# Variants of a nanobody against a DUF3301 domain-containing protein

The starting design is a 118-residue nanobody (VHH) modelled against a DUF3301 domain-containing protein from Gammaproteobacteria. It sits across a helix, a strand and the C-terminal tail of the target chain.

Target sequence: MTWLMILLMLAAPAIAYWSAGRAAAELAVHHGRRACYHAGVQWLDQSVHLVKVRLRRSESGWLGWERHFRFEYSSGGEDRRAGLVIMHGRALAGLVGPMPEEASVH

Starting design: EVQLVESGGGLVQPGGSLTLSCAASGFTFSIAQMAWYRQAPGKKRELVAGITFLGSTKYMDSVKGRFTISRDNAKNSVYLQMNSLRAEDTAVYYCAAMLHREREGLYWGQGTLVTVSS

The predicted pose of the binder on its target:
Amino acid sequence: MTWLMILLMLAAPAIAYWSAGRAAAELAVHHGRRACYHAGVQWLDQSVHLVKVRLRRSESGWLGWERHFRFEYSSGGEDRRAGLVIMHGRALAGLVGPMPEEASVH
Amino acid sequence: EVQLVESGGGLVQPGGSLTLSCAASGFTFSIAQMAWYRQAPGKKRELVAGITFLGSTKYMDSVKGRFTISRDNAKNSVYLQMNSLRAEDTAVYYCAAMLHREREGLYWGQGTLVTVSS
């Protein structure tokens, strides 16, 4: 009887960790797609790849999982360039993607 | 607060060399995309060189082989080594950071003037 309760108690943090990782990946896709759209470049493969996970304290001081998601894009259709979405928990910590060739100065 | 401070601009003869520096603060430099833009009078501000956190670089066609962008994450600094300078390189050079936080976009320094004249 208690064996089953122990299994359920151990499963809960595992499910939470996996669920948080999936949520972060979905948010990373959103950020990468938006960055490519704003820069006028083509997002390749329509996905992200997790390349690093570490436990880090954010700029605001809270401890959480920092995840690095790699994505790929093409600026001219003949190249393949890498970008990175960095998530701290569900918050965007940084993004590395295409840079505009001309800045709009209004 | 995001701050970018350029230095190293000045007057130089054609064929000369100059190194621009940009000191950054107020954001996580090691994961930021950094770039140098320039603006000549009467022209749009244009990308001269860019560098990713992975060290990948991009240059405008007219400066390839003459300019080198680099970064030093330990000093939160980005550099532009300009060699074989020409009169057409005369412009105000701006350090820029591309950020995608709550306020997305390019963040600019004050600019440093580079004049190439004999």

Numbering is sequential along each chain rather than by an antibody scheme, and residues belong to the binder unless labelled as the target's. All structures are predicted, and every shift in binding is a computational model's assessment of them, not a measurement.

CDR3 meets the helix, where E104 forms a salt bridge with target R34 and H100 lies against target A35 and the strand residue L95. CDR1 and CDR2 cover the strand, with Q33, T52 and F53 gathered around target V96. The framework holds the tail through backbone hydrogen bonds from L47 to target E101 and from R45 to target A103. Each mutant is built on the best design so far, called the current lead, and ranked against it.

## CDR1 and CDR3 along the strand and helix

The Q33I mutant replaces a CDR1 glutamine that rests against target V96 and M99 and hydrogen-bonds to the backbone of target G97. Predicted binding is reduced, and the starting design remains the current lead. The mutant cannot be placed reliably, but isoleucine has no side-chain amide, so loss of the hydrogen bond is a plausible cause.

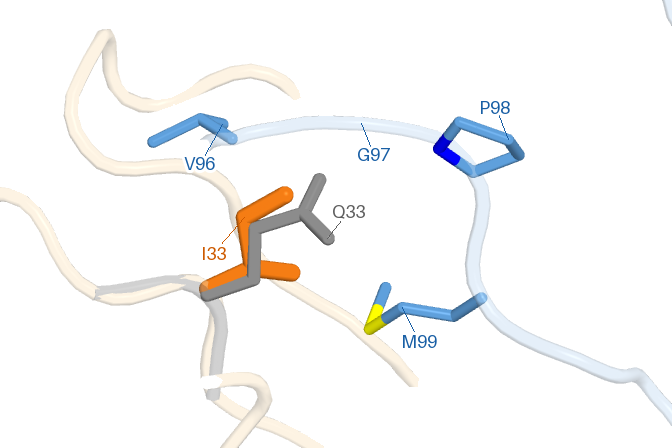
Q33I is overlaid on the earlier pose beside target V96, G97 and M99, with the old side chain gray, the new one orange and target residues blue. These views use one predicted model apiece and draw its polar contacts as dashes; the discussion ignores those that don't recur across predictions.

In I31K+E104F, the changes fall on a CDR1 isoleucine touching target A93 and the CDR3 glutamate paired with target R34. This mutant is predicted to bind much more tightly and becomes the current lead. F104 lies against target R34 and H38, while K31 only grazes target E59 and A93. H100 exchanges its contact with target A35 for a backbone hydrogen bond to target R34, and R101 gains contact with target L92. An aromatic ring can pack well against arginine and histidine, which may explain the gain, although neither change is tested alone.

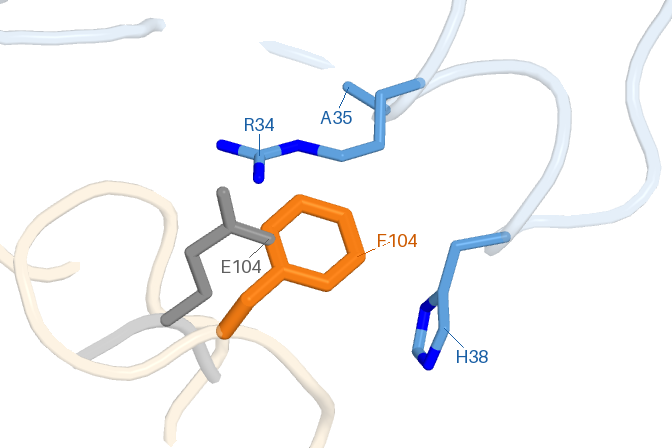
E104F is shown with target R34, A35 and H38.

R101S+G105R alters two CDR3 positions. R101 forms a salt bridge with target E59, hydrogen-bonds to the backbone of target L92 and contacts target L92 and A93, whereas G105 scarcely reaches target H38. The calculation strongly disfavors the pair. S101 only brushes target H31 and L92, R105 finds no lasting partner, and contacts shift elsewhere, with M98 leaving target H38. The cost could come from lost packing at 101, lost glycine flexibility at 105, or both.

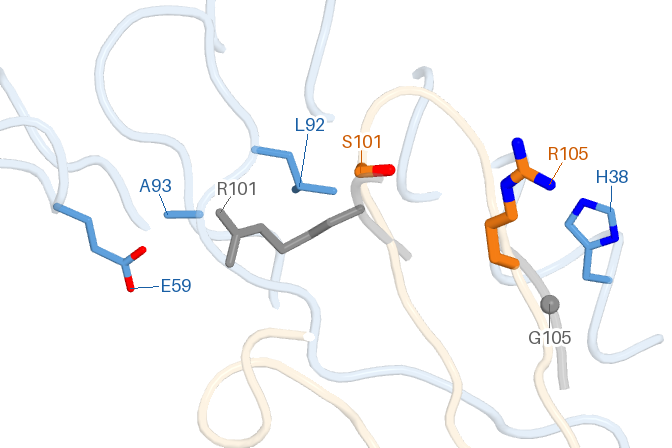
R101S+G105R is shown with target H38, E59, L92 and A93.

R101H+G105T replaces the same arginine beside target E59 and L92 and the same glycine near target H38. Predicted binding is much weaker. No dependable pose emerges, so contacts cannot explain the result. One possibility is that the loop needs a backbone shape that glycine adopts more easily than threonine does.

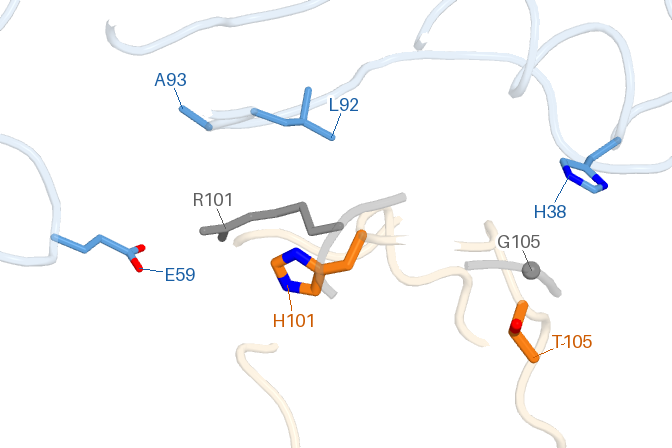
R101H+G105T appears beside target H38, E59, L92 and A93.

## CDR2 at the strand and tail

K58W changes a CDR2 lysine that pairs with target E101 but also lies near the like charge of target R81. The mutant is far inferior by the score. Its placement on the target is uncertain, though a bulky, neutral ring may suit this charged neighborhood poorly, even with the repulsion removed.

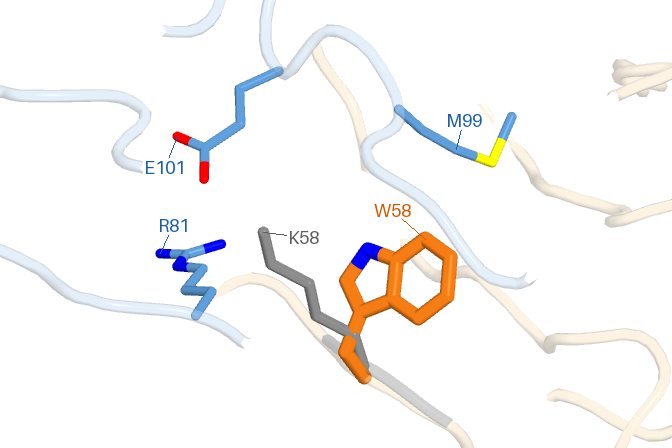
K58W is overlaid on the earlier pose near target R81, M99 and E101.

T52D+G105A combines changes to the CDR2 threonine on target V96 and the glycine at the edge of target H38. It is predicted to bind more weakly. D52 still touches target V96, and A105 makes no stable contact. K31 gains a salt bridge with target E59, and the backbone hydrogen bond to target R34 passes from H100 to binder E102. Packing is lost between Q33 and target G97 and between M98 and target H38. These shifts suggest a rearranged CDR3, but either change could be responsible.

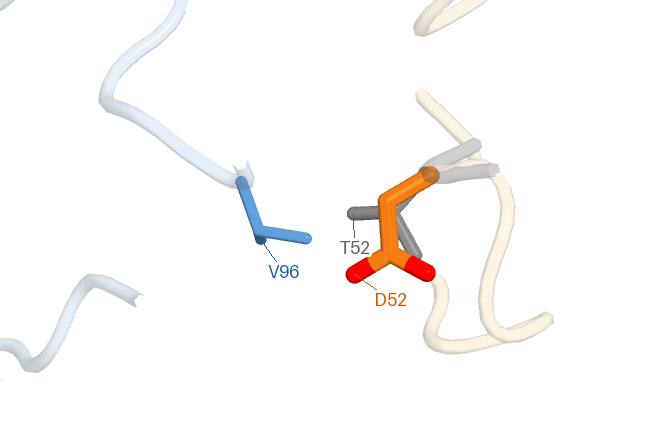
T52D is shown against target V96.

F53I replaces a CDR2 ring that spans target I86, G94, L95 and V96. Predicted binding is improved, and the change is carried forward. I53 keeps the contacts with target G94, L95 and V96 but no longer reaches target I86. No added contact accounts for the gain, although a compact hydrophobic side chain may fit more comfortably against the strand.

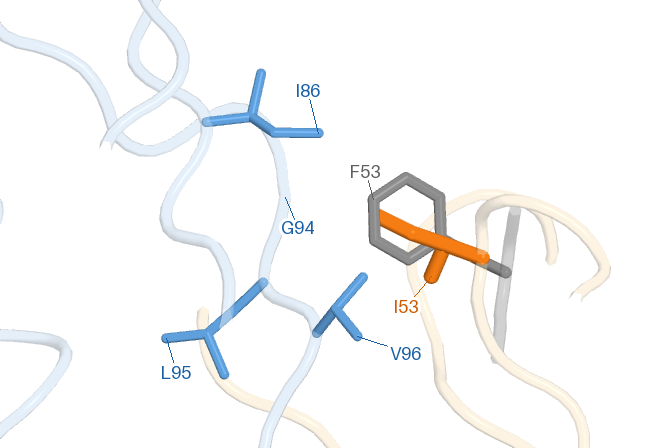
F53I is shown with target I86, G94, L95 and V96.

## CDR3 against the helix

F104D puts a carboxylate in place of the ring lying on target R34 and H38. The calculation disfavors it. D104 touches both residues and forms a salt bridge with target R34, but H100 loses its backbone hydrogen bond there, and R101 loses its polar links to target E59 and L92. The new charge pair apparently does not replace the ring's broad packing surface.

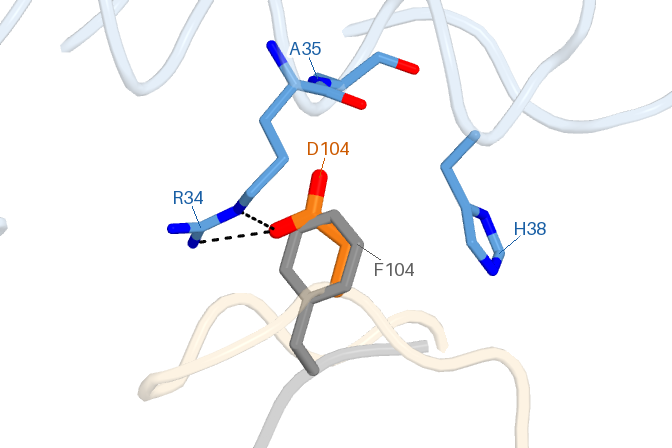
F104D appears beside target R34, A35 and H38.

F104Q exchanges the same ring on target R34 and H38 for a neutral amide. Predicted binding is weaker, so F104 stays. Q104 contacts and hydrogen-bonds to both residues, and K31 pairs with target E59, yet M98 leaves target H38 and H100 loses its bond to target R34. Together, the two substitutions suggest that this site prefers an aromatic surface to polar partners.

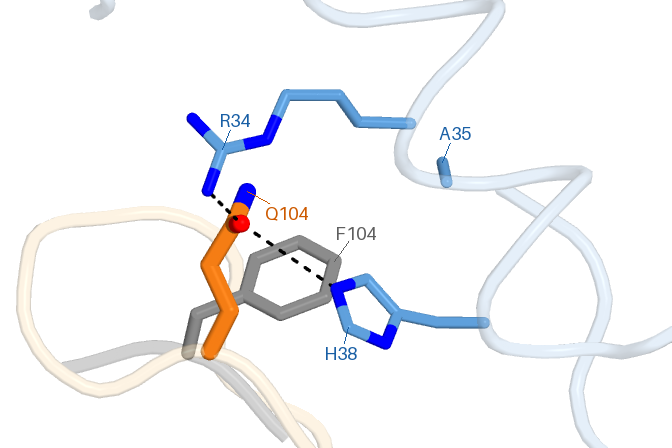
F104Q is shown with target R34, A35 and H38.

H100Y+F104D changes the histidine that touches target L95 and makes a backbone hydrogen bond to target R34, along with the ring on target R34 and H38. The mutant is inferior by the score. Y100 rests on target A35 and L95, and D104 pairs with target R34, while R101 again loses its polar links. Because F104D alone has a similar outcome, the aspartate could account for the loss, leaving the tyrosine's effect unclear.

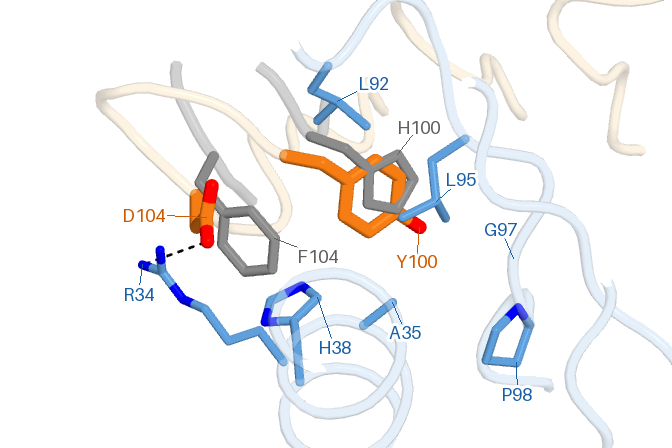
H100Y+F104D is shown among target R34, A35, H38 and L95.

H100Y+L106Y changes that histidine beside target R34 and L95 together with a CDR3 leucine touching target P100. Predicted binding is stronger, and both changes enter the current lead. Y100 contacts target A35 and L95, while Y106 keeps target P100 and extends to target H38 and A39. The rings thus link the helix to the strand and tail. This probably outweighs the loss of the Q33 and I53 contacts with target V96 and of the K58 salt bridge with target E101, though each tyrosine's share is unknown.

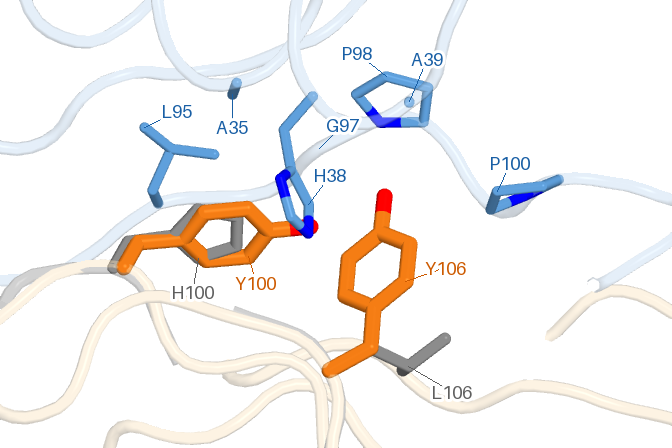
H100Y+L106Y is shown with target A35, H38, A39, L95 and P100.

Y100E introduces a negative charge where the tyrosine meets target A35 and L95. Predicted binding is greatly reduced. E100 forms a salt bridge with target R34 and touches target L92 and L95, but no longer target A35, and R101 loses its hold on target E59 and L92. A carboxylate is probably a poor substitute for a ring on this largely nonpolar patch.

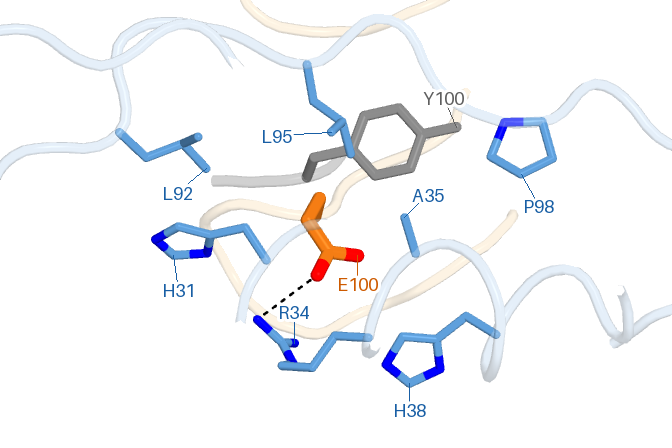
Y100E appears among target R34, A35, L92 and L95.

## The loops around the target strand

Q33F+F104D replaces the glutamine that hydrogen-bonds to target G97 and touches target M99, as well as the ring on target R34 and H38. The mutant is predicted to bind far more weakly, and no trustworthy pose is obtained. The drop exceeds that of F104D alone in an earlier lead, which suggests an added cost from losing the amide, consistent with Q33I.

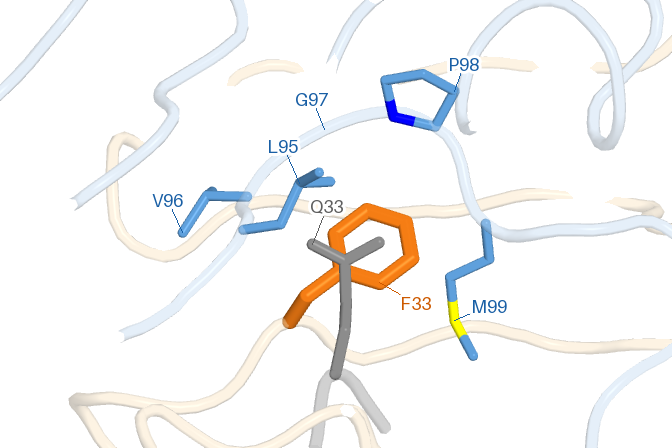
Q33F is shown beside the target stretch from L95 to M99.

T52D+R101V changes the threonine on target V96 and the arginine linked to target E59 and L92. Predicted binding is essentially unchanged, and the current lead is retained. D52 stays on target V96, and V101 lies against target L92 and G94. Q33 and I53 regain target V96, and K58 reaches target M99. Either this packing compensates for the arginine's polar bonds, or those bonds contribute little.

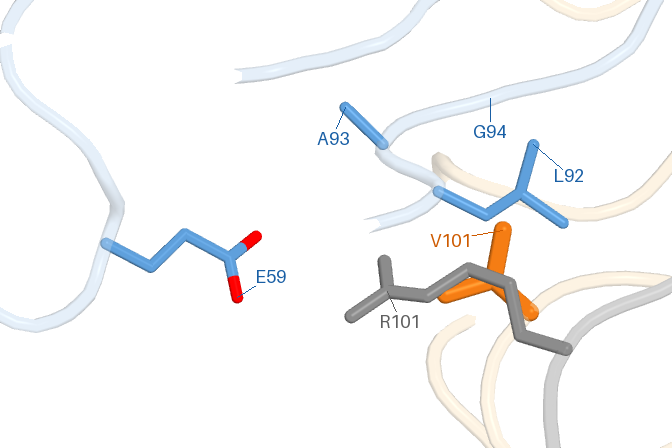
R101V is shown with target E59, L92, A93 and G94.

T52I+R101H makes different substitutions for the threonine on target V96 and the arginine at target E59 and L92. It is strongly disfavored by the calculation. I52 keeps target V96, and H101 keeps both packing and the backbone hydrogen bond at target L92, though not the salt bridge. Some contacts with target V96 and M99 are gained, but Y106 leaves target H38 and A39. That retreat from the helix may matter, although it cannot be assigned to either change.

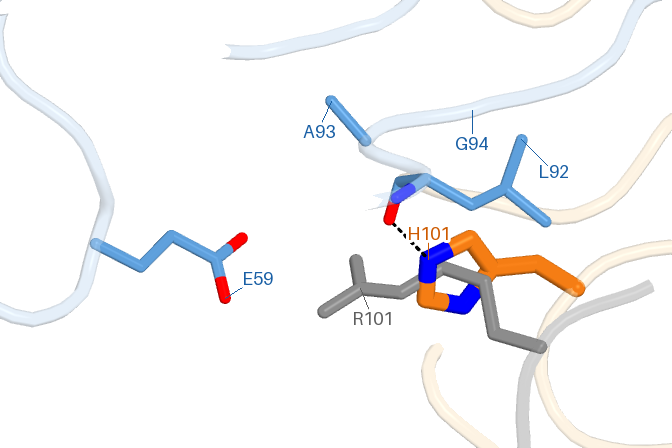
R101H appears beside target E59, L92, A93 and G94.

R101N alters only the arginine that pairs with target E59 and bonds to the backbone of target L92. The mutant is about equal by the score and is not carried forward. N101 retains just the packing against target L92. The salt bridge and hydrogen bond therefore appear dispensable, and their loss alone is unlikely to explain the large drops in double mutants involving this position.

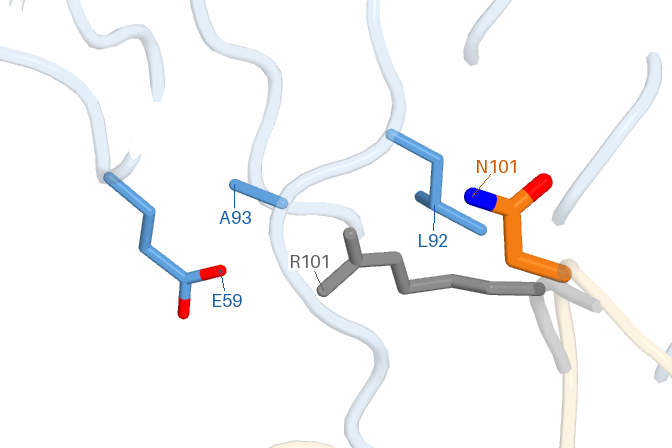
R101N is shown with target E59, L92 and A93.

Y100S shortens the side chain that spans target A35 and L95. Predicted binding is much weaker. S100 touches target L95 and makes a backbone hydrogen bond to target R34, and K58 recovers its salt bridge with target E101, but the contact with target A35 is gone. As with glutamate, added polar bonds seem unable to replace the ring's bulk.

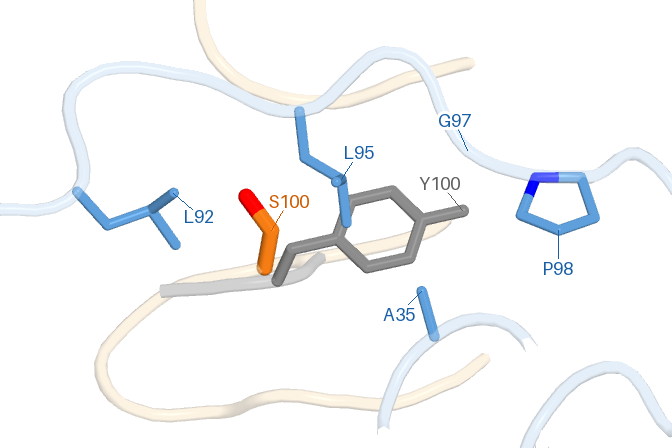
Y100S is shown among target A35, L92 and L95.

## The interface as a whole

The highest-ranked design is I31K+F53I+H100Y+E104F+L106Y. It is predicted to bind far more tightly than the starting design, and its interface is modelled with confidence.

Its sequence: EVQLVESGGGLVQPGGSLTLSCAASGFTFSKAQMAWYRQAPGKKRELVAGITILGSTKYMDSVKGRFTISRDNAKNSVYLQMNSLRAEDTAVYYCAAMLYRERFGYYWGQGTLVTVSS

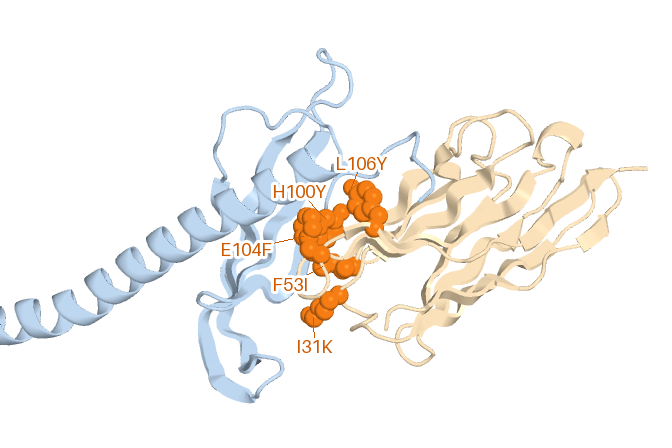
The whole complex is shown with the target pale blue, the binder pale orange and the side chains that differ from the start as orange spheres.

Along the target's tail, the predicted interface rests on framework contacts that no mutant tests directly. Y37, R45 and L47 hydrogen-bond to the target backbone, and K44 pairs with target E102. At the helix, the predictions favor aromatic side chains in CDR3: Y100 between target A35 and L95, F104 on target R34 and H38, and Y106 across target H38, A39 and P100. Single changes support the rings at 100 and 104, whereas Y106, like K31, is assessed only as part of a pair.

Along the strand, the calculation favors a glutamine at 33 that can bond to the backbone of target G97, and a compact hydrophobic residue at 53. Position 101 accepts arginine or asparagine, and valine alongside T52D, each touching target L92. Keeping G105 is prudent, since every mutant that replaces it is disfavored, although none isolates it. The predictions argue against hydrophobic replacements at 33, tryptophan at 58, and trading the rings at 100 or 104 for smaller polar or acidic side chains, even when these add a hydrogen bond or salt bridge to target R34.